Editing an antibody Fv against an archaeal Lrp/AsnC regulator

The binder covered a loop near the N-terminus of the target, an archaeal Lrp/AsnC family transcriptional regulator, along with a neighboring helix and strand. The surface combined hydrophobic and aromatic side chains with an acidic patch. All structures and binding outcomes here came from computation, not experiment.

Target: MMTMGSDMEQALTALYGEDQVAAVITLKVDTKEADRIATEIAKFDVVYDVYLVTGDTDIVAKARFKNYKGLKDFVLSSLAPISGIKDTKTLMVVTTYKEGGQSRAQS

Starting Fv: VH: EVQLVESGGGLVQPGGSLRLSCSASGFIFSHYQMHWVRQVPGKGLVWISFTDDIVGPLAYADSVRGRFIISRDNAKNTLYLEMNNLRGEDTAVYYCARKEYGLDDWGQGTLVTVSS VL: DIQLTQSPDSLAVSLGERATINCKSSQSLLGSKSGRNFLNWYQQRPGQPPRLLIHWASTRLSGVPDRFSGSGFGTDFTLTITSLQAEDVAIYYCQQSRALPLTFGQGTKLEIK

Predicted complex (target, then binder):
């Protein structure tokens, strides 16, 4: 099926109402803390990828949740308490085209 | 107990500006999406705008885009709607609402009248 | 934009009787992943703000009396009020949360006959 972002998947199903939520979370952190913070983030079961990156952010994590409440609880209860995080941006995944080297364009 | 109280409504001339406030209590304000909805007296409900600090995007109805600015101050538990270049069709009662399953909690509204 | 059309625009029902309000959507409100219909019902009593009664087409919020029930699928939805009481005099709105902008039906005024 061709999904053309479908008005950003109908504005993330009218502001986060669908199940099976995936997010890319970017974090700016104290540079000296980056390895510790990435290691802590990697321990969460909802997180399946964590990278230290170059550029305007320091850590990129990929995570999956049952729904938006799960995402919200993770950001507020799991990420927020970690010392050394300066900023967090949560990017909701609209469509996954490929993941783990595997194409995922159809469902 | 969730409480939302709008203020800042009043009479304004076309082309004028007004800032509405919505004071929130009884919940952790930063954890929730907040919305503005308006209602012309005697008429139906029209969604205007939302903001969310967790994911971060803003959105506006087309009729107010470029003229209205939603913002929030989590330290003061306050939601704002800055309304610029007001028109007669903006005359309405303005409600703030907290989203949980739908628009679950509403304030009592504040009336904005745009009239020459 | 998704348009919601309610019927009737108004109705009068005797105390203790049943009121039925319909809402028809210009597009399906079904979420393919969740299987939920993103349709809400609100009550607005005179001089008061709206009150959310039902979300996901049929799930009552806590504190909403059992006499309110919602049903429907896809594009066709119904709010049913049984054992009508005087406090149920209000305007009822359906509202979709399948897509932005969020949109409301035009409202249905319920009166006691």
């Amino acid at each position: 099926m061709m999904t053309m972002g479908s008005d950003m998947e109908q504005a993330l199903t009218a502001l986060y109402g669908e199940d099976q939520v995936a997010a890319v979370i970017t974090l700016k952190v104290d540079t000296k803390e980056a390895d510790r913070i990435a290691t802590e983030i990697a321990k969460f079961d909802v997180v399946y990828d964590v990278y230290l990156v170059t550029g305007d952010t320091d850590i990129v994590a990929k995570a999956r949740f049952k729904n938006y409440k799960g995402l919200k609880d993770f950001v507020l209860s799991s990420l927020a308490p970690i010392s050394g995080i300066k900023d967090t941006k949560t990017l909701m995944v609209v469509t996954t085209y490929k993941e783990g080297g595997q194409s995922r364009a159809q469902s | 107990e969730v409480q939302l109280v709008e203020s800042g409504g009043g009479l304004v001339q076309p082309g004028g500006s007004l800032r509405l406030s919505c004071s929130a209590s009884g919940f952790i304000f930063s954890h929730y999406q907040m919305h503005w909805v308006r209602q012309v007296p005697g008429k139906g409900l029209v969604w205007i705008s939302f903001t969310d600090d967790i994911v971060g995007p803003l959105a506006y109805a087309d009729s107010v885009r470029g003229r209205f600015i939603i913002s929030r101050d989590n330290a003061k538990n306050t939601l704002y709607l800055e309304m610029n270049n007001l028109r007669g069709e903006d005359t309405a009662v303005y409600y703030c609402a907290r989203k949980e399953y739908g628009l679950d909690d509403w304030g009592q509204g504040t009336l904005v009248t745009v009239s020459s | 934009d998704i348009q919601l059309t309610q019927s009737p625009d108004s109705l009068a029902v005797s105390l203790g009787e049943r009121a039925t309000i319909n809402c028809k959507s210009s597009q399906s409100l079904l979420g393919s992943k969740s299987g939920r219909n993103f349709l809400n019902w609100y009550q607005q009593r005179p001089g008061q703000p709206p009150r959310l009664l039902i979300h996901w087409a049929s799930t009552r919020l806590s504190g909403v009396p059992d006499r309110f029930s919602g049903s429907g699928f896809g594009t066709d939805f119904t709010l049913t009020i049984t054992s009508l009481q005087a406090e149920d005099v209000a305007i009822y709105y359906c509202q979709q949360s399948r897509a932005l902008p969020l949109t409301f039906g035009q409202g249905t005024k319920l009166e006691i006959k």

Numbering ran sequentially along each chain, not by an antibody scheme. The heavy chain met target L15, Y16 and the helix from Y68 to L76, while light-chain CDR-L1 faced target E18 and D19. Each candidate was compared with the parent, the best design up to that point.

Heavy-chain K99R with light-chain S97I made a far poorer predicted binder. The original residues had only grazed target T13, A14 and L15. Larger side chains may have crowded the loop, but no reliable complex emerged to show this.

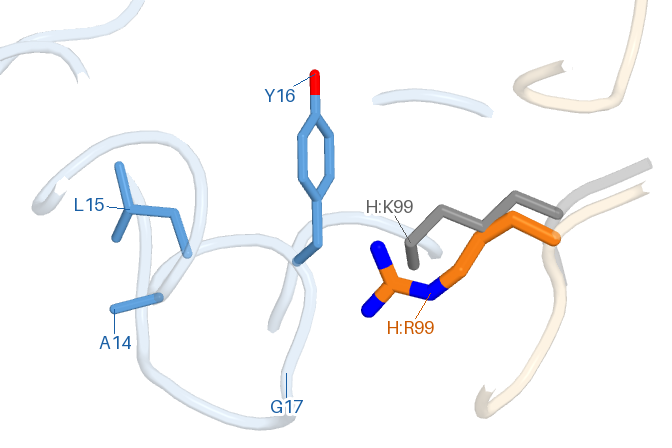
Heavy-chain K99R near target A14 to G17, with the old side chain gray, the new one orange and target residues blue. Throughout, dashed lines are the polar contacts of just the one model drawn; the text counts only contacts that most of the models share.

With light-chain F38L, predicted affinity fell sharply. The CDR-L1 phenylalanine had rested against target T13, G17 and E18, and the candidate had no dependable placement. A flat ring probably covered the exposed backbone around glycine better than a branched leucine could.

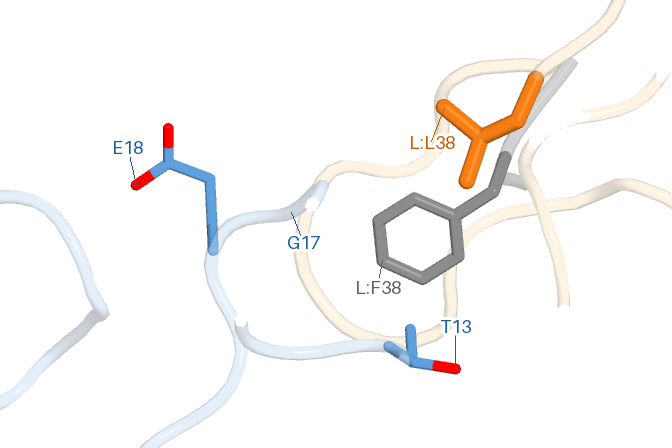
Light-chain F38L beside target T13, G17 and E18.

Light-chain S34R and F38L together underperformed badly in silico, again without a credible complex. S34 had hydrogen-bonded to target E18 and touched D19. Arginine might have suited those acids, but it did not rescue F38L.

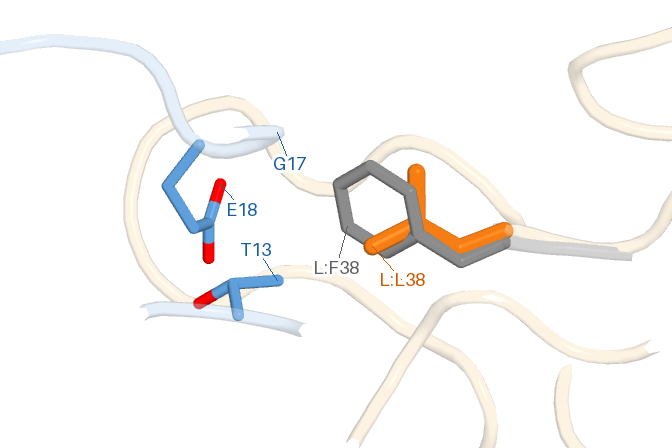
Light-chain F38L, overlaid on the parent's pose, with target T13, G17 and E18.

Light-chain S34P alone gave a much poorer predicted binder, whose position was uncertain. Proline lacks both the hydroxyl and the backbone NH available to serine for bonding with target E18, a loss this parent apparently could not absorb.

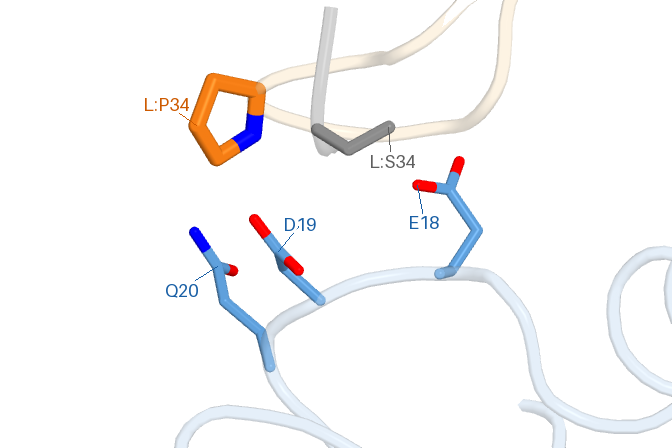
Light-chain S34P, overlaid on the parent's pose, near target E18, D19 and Q20.

Heavy-chain P57M raised predicted affinity and was carried forward. The CDR-H2 proline had touched only target Y16, whereas methionine also reached M8 and L12, and heavy-chain D52 gained a hydrogen bond to Y16. The flexible, nonpolar side chain plausibly covered more hydrophobic surface.

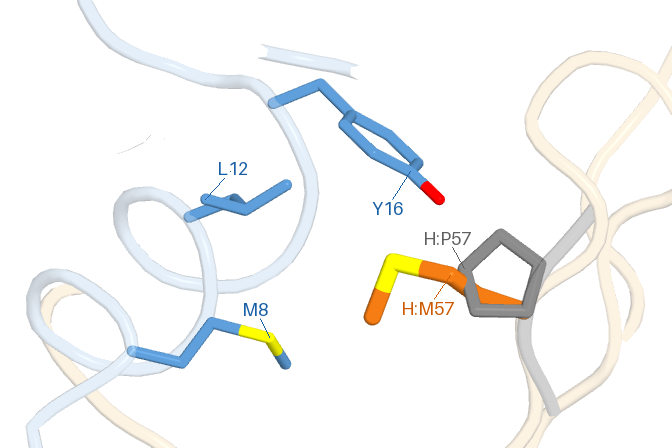
Heavy-chain P57M with target M8, L12 and Y16.

Heavy-chain M57V with light-chain S97Q left predicted affinity about level, so the parent stayed. Valine traded methionine's partners for target M4, and heavy-chain G56 and L58 formed backbone hydrogen bonds with target M2, perhaps compensating. Q97, like serine, only brushed target T13 and A14.

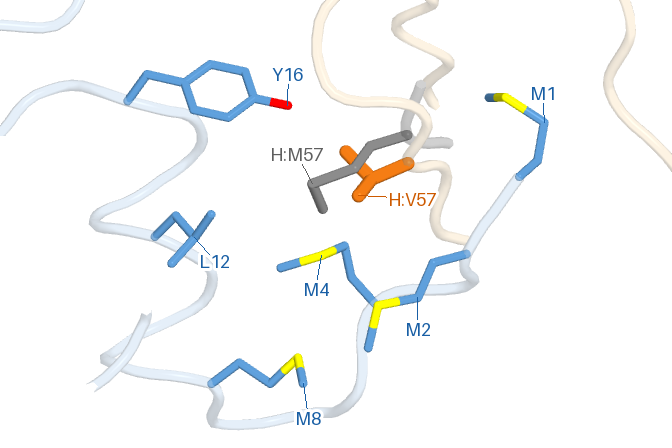
Heavy-chain M57V among target M1, M2, M4, M8, L12 and Y16.

Light-chain K33I and F38H produced a poorer predicted binder. Isoleucine kept the backbone hydrogen bond to target E18 but no longer lay against that residue, and histidine retained only G17. Light-chain S32 and S34 also lost hydrogen bonds to E18, suggesting that the pair loosened CDR-L1 as a whole.

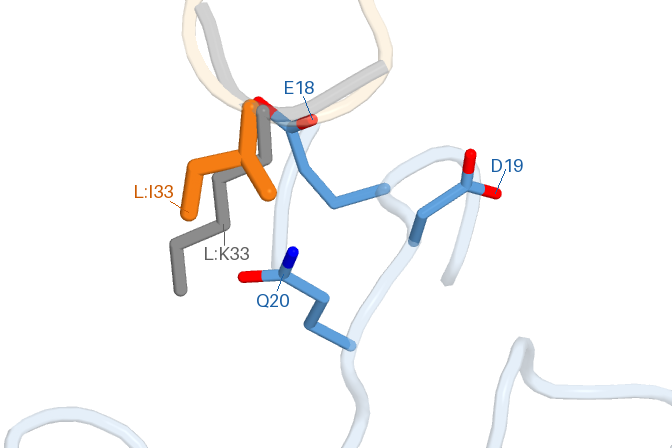
Light-chain K33I beside target E18, D19 and Q20.

After heavy-chain F50R, predicted affinity dropped steeply and the complex could not be modelled with confidence. Phenylalanine had leaned on target L15, and burying a charge against that leucine was probably costly.

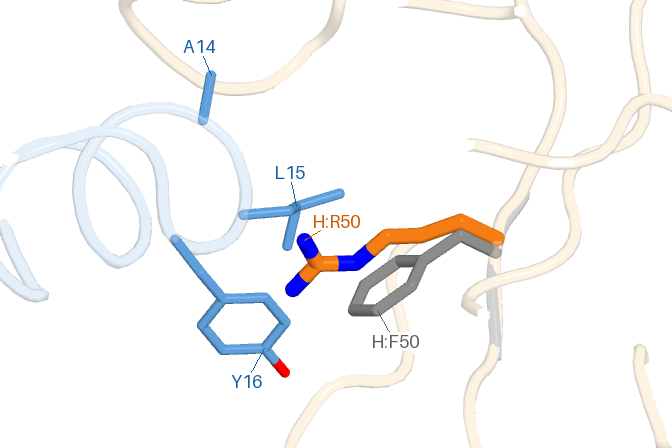
Heavy-chain F50R, overlaid on the parent's pose, near target A14, L15 and Y16.

The candidate with heavy-chain Q33P and Y101D outperformed in silico and became the parent. In CDR-H1, proline gave up glutamine's hydrogen bond to the target L15 backbone and its contact with Y16, settling against Y68. Heavy-chain F50 now reached target Y16, D52 bonded to Y68, and V55 met L71. Position 101 in CDR-H3 had no lasting contact either way. The heavy chain seemed better seated, though neither edit could be credited alone.

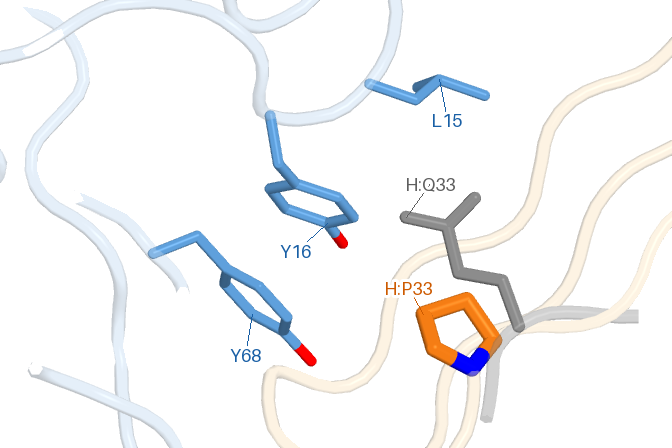
Heavy-chain Q33P with target L15, Y16 and Y68.

Heavy-chain P33M with light-chain F38V lowered predicted affinity. Methionine added target L15 and Y16 to proline's Y68 contact, but valine lost phenylalanine's whole footprint, and heavy-chain V55 let go of target L71. Given the earlier F38L result, the missing ring was the likelier cause.

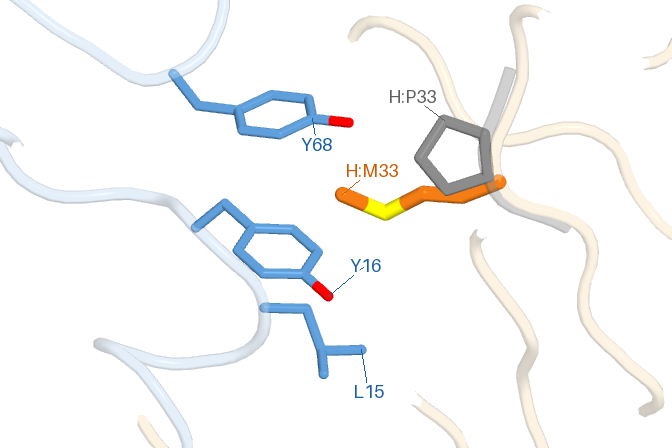
Heavy-chain P33M with target L15, Y16 and Y68.

Heavy-chain F29V and light-chain S34P yielded a better predicted binder, and both were kept. Position 29 made no persistent contact before or after. Proline lost serine's hydrogen bonds to target E18 but stayed against D19, while light-chain K33 gained a backbone hydrogen bond to D19. Heavy-chain D52 and I54 added contacts with target Y68 and K72, respectively, and M57 left Y16. Since S34P had fared badly before, its effect apparently depended on F29V or the intervening heavy-chain edits.

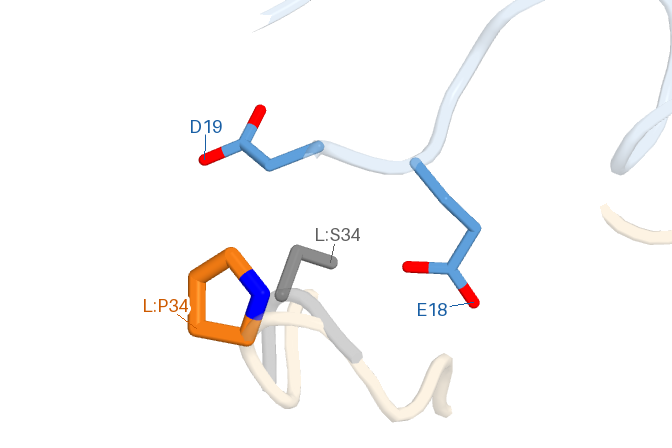
Light-chain S34P beside target E18 and D19.

Heavy-chain Y32Q plus V55R underperformed severely in silico, leaving no trustworthy pose. Y32 had only skimmed target K72, but V55 had nestled among Y16, L71 and M92. That hydrophobic pocket seemed ill suited to a long, charged arginine, although the edits were not separated.

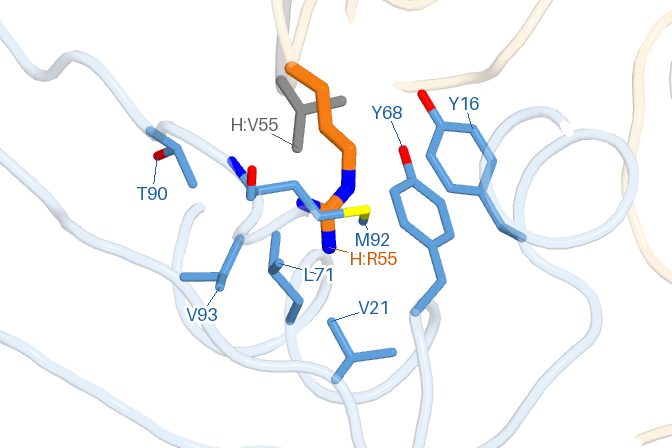
Heavy-chain V55R, overlaid on the parent's pose, among target Y16, V21, Y68, L71, T90, M92 and V93.

For heavy-chain I54L with light-chain G31N, predicted affinity fell. Leucine kept target K72, V75 and L76 and added Y68, while asparagine reached T13 where glycine had grazed E18. However, light-chain S32 and K33 lost backbone hydrogen bonds to target E18, and heavy-chain V55 lost L71. Replacing the flexible glycine may have distorted CDR-L1.

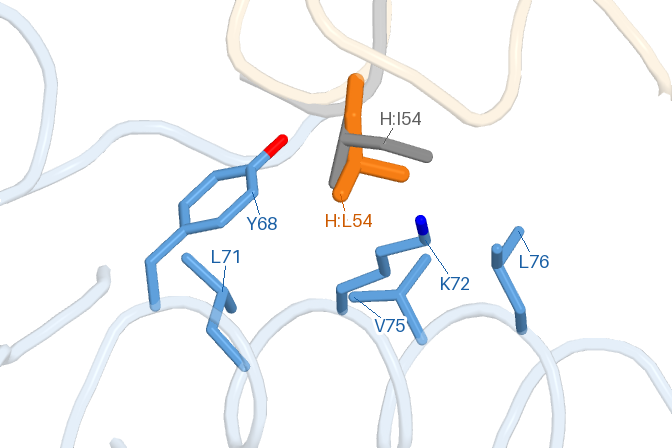
Heavy-chain I54L along target Y68, L71, K72, V75 and L76.

Light-chain K33R and L100I performed much like the parent in silico and were not adopted. Arginine preserved lysine's contacts and added a hydrogen bond to the target D19 backbone. Isoleucine in CDR-L3 covered target A11 and L15 as leucine had, so both conservative swaps appeared tolerable.

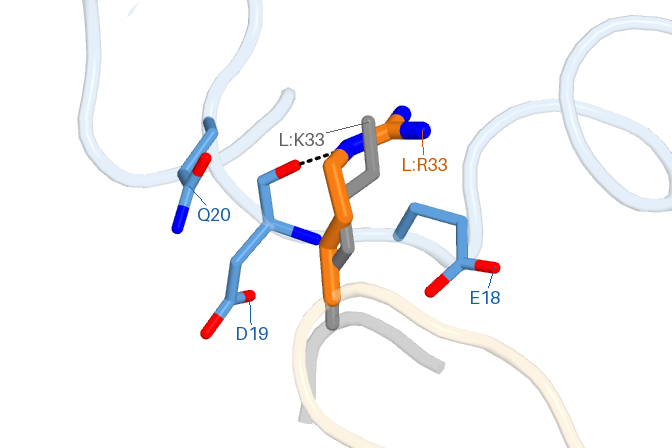
Light-chain K33R beside target E18, D19 and Q20.

Heavy-chain D52G was a far poorer predicted binder, with no convincing placement. Aspartate had lain against target Y16 and Y68 and hydrogen-bonded to both. A carboxylate suits tyrosine hydroxyls, and glycine presumably left them without a partner.

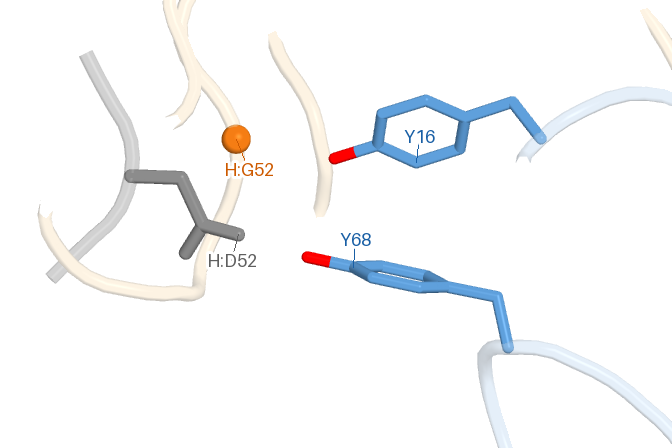
Heavy-chain D52G with target Y16 and Y68.

Predicted affinity declined with heavy-chain V55S. Serine still touched target Y16 and M92 but lost L71. New hydrogen bonds, from serine to Y16 and from the heavy-chain I54 backbone to target T90, apparently did not repay the loss of hydrophobic filling.

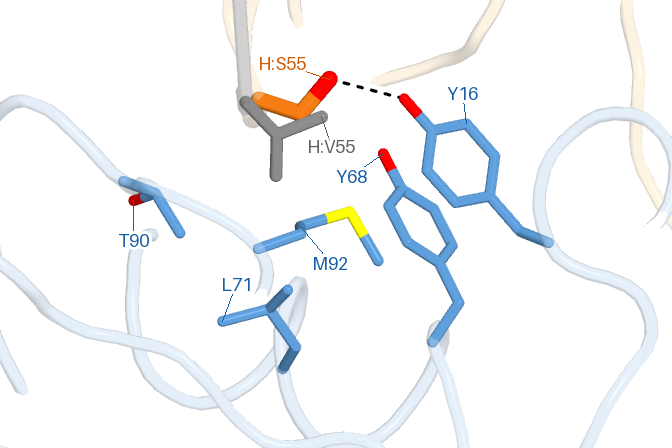
Heavy-chain V55S among target Y16, Y68, L71, T90 and M92.

Heavy-chain M57Y made little difference to predicted affinity and was not retained. Tyrosine kept methionine's contact with target M8 and added L15, suggesting that this position accepted varied hydrophobic shapes.

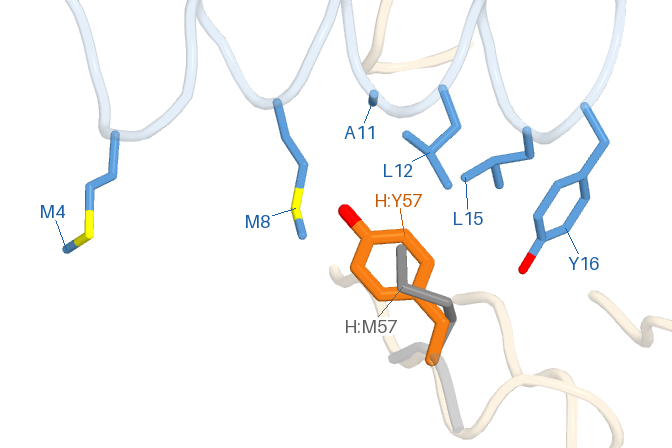
Heavy-chain M57Y near target M4, M8, A11, L12, L15 and Y16.

With heavy-chain D52A and light-chain K33E, predicted affinity plunged. Alanine lost the tyrosine hydrogen bonds and scarcely reached target Y68. Glutamate lost lysine's contacts with target E18, D19 and Q20, possibly through charge repulsion. The binder shifted, and heavy-chain F50 and V55 left target Y16 as heavy-chain K99 and light-chain S97 met it. Either edit could have contributed.

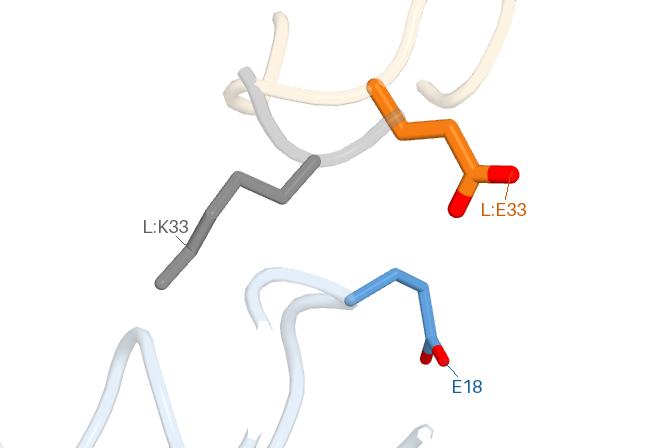
Light-chain K33E near target E18, with the old binder overlaid on the new pose.

The best design carried heavy-chain F29V, Q33P, P57M and Y101D with light-chain S34P. It was a far better predicted binder than the start, and its confidently modelled interface included a salt bridge between heavy-chain E100 and target K72.

Final Fv: VH: EVQLVESGGGLVQPGGSLRLSCSASGFIVSHYPMHWVRQVPGKGLVWISFTDDIVGMLAYADSVRGRFIISRDNAKNTLYLEMNNLRGEDTAVYYCARKEDGLDDWGQGTLVTVSS VL: DIQLTQSPDSLAVSLGERATINCKSSQSLLGSKPGRNFLNWYQQRPGQPPRLLIHWASTRLSGVPDRFSGSGFGTDFTLTITSLQAEDVAIYYCQQSRALPLTFGQGTKLEIK

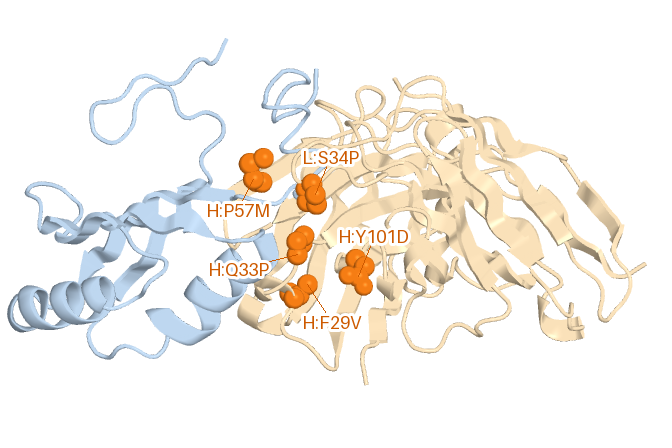
The final complex, with the target pale blue, the binder pale orange and side chains changed from the start as orange spheres.

On the heavy chain, the predictions favored an aspartate at 52 to hydrogen-bond with target Y16 and Y68, surrounded by nonpolar residues: F50 against target L15 and Y16, I54 on the helix, and V55 in the Y16, L71 and M92 pocket. Proline at 33 suited the best design, and methionine or tyrosine served at 57. They disfavored removing the D52 side chain, arginine at 50, and polar or charged residues at 55.

On the light chain, the predictions favored phenylalanine at 38 over target T13, G17 and E18, and leucine or isoleucine at 100 against A11 and L15. The acidic patch was best met by lysine or arginine at 33, the R36 salt bridge to target D19, and a CDR-L1 backbone able to hydrogen-bond with E18. Proline at 34 was acceptable only alongside the heavy-chain changes. Replacing F38, bringing negative charge toward the acids, and adding contacts at the expense of that backbone fit were the changes to avoid.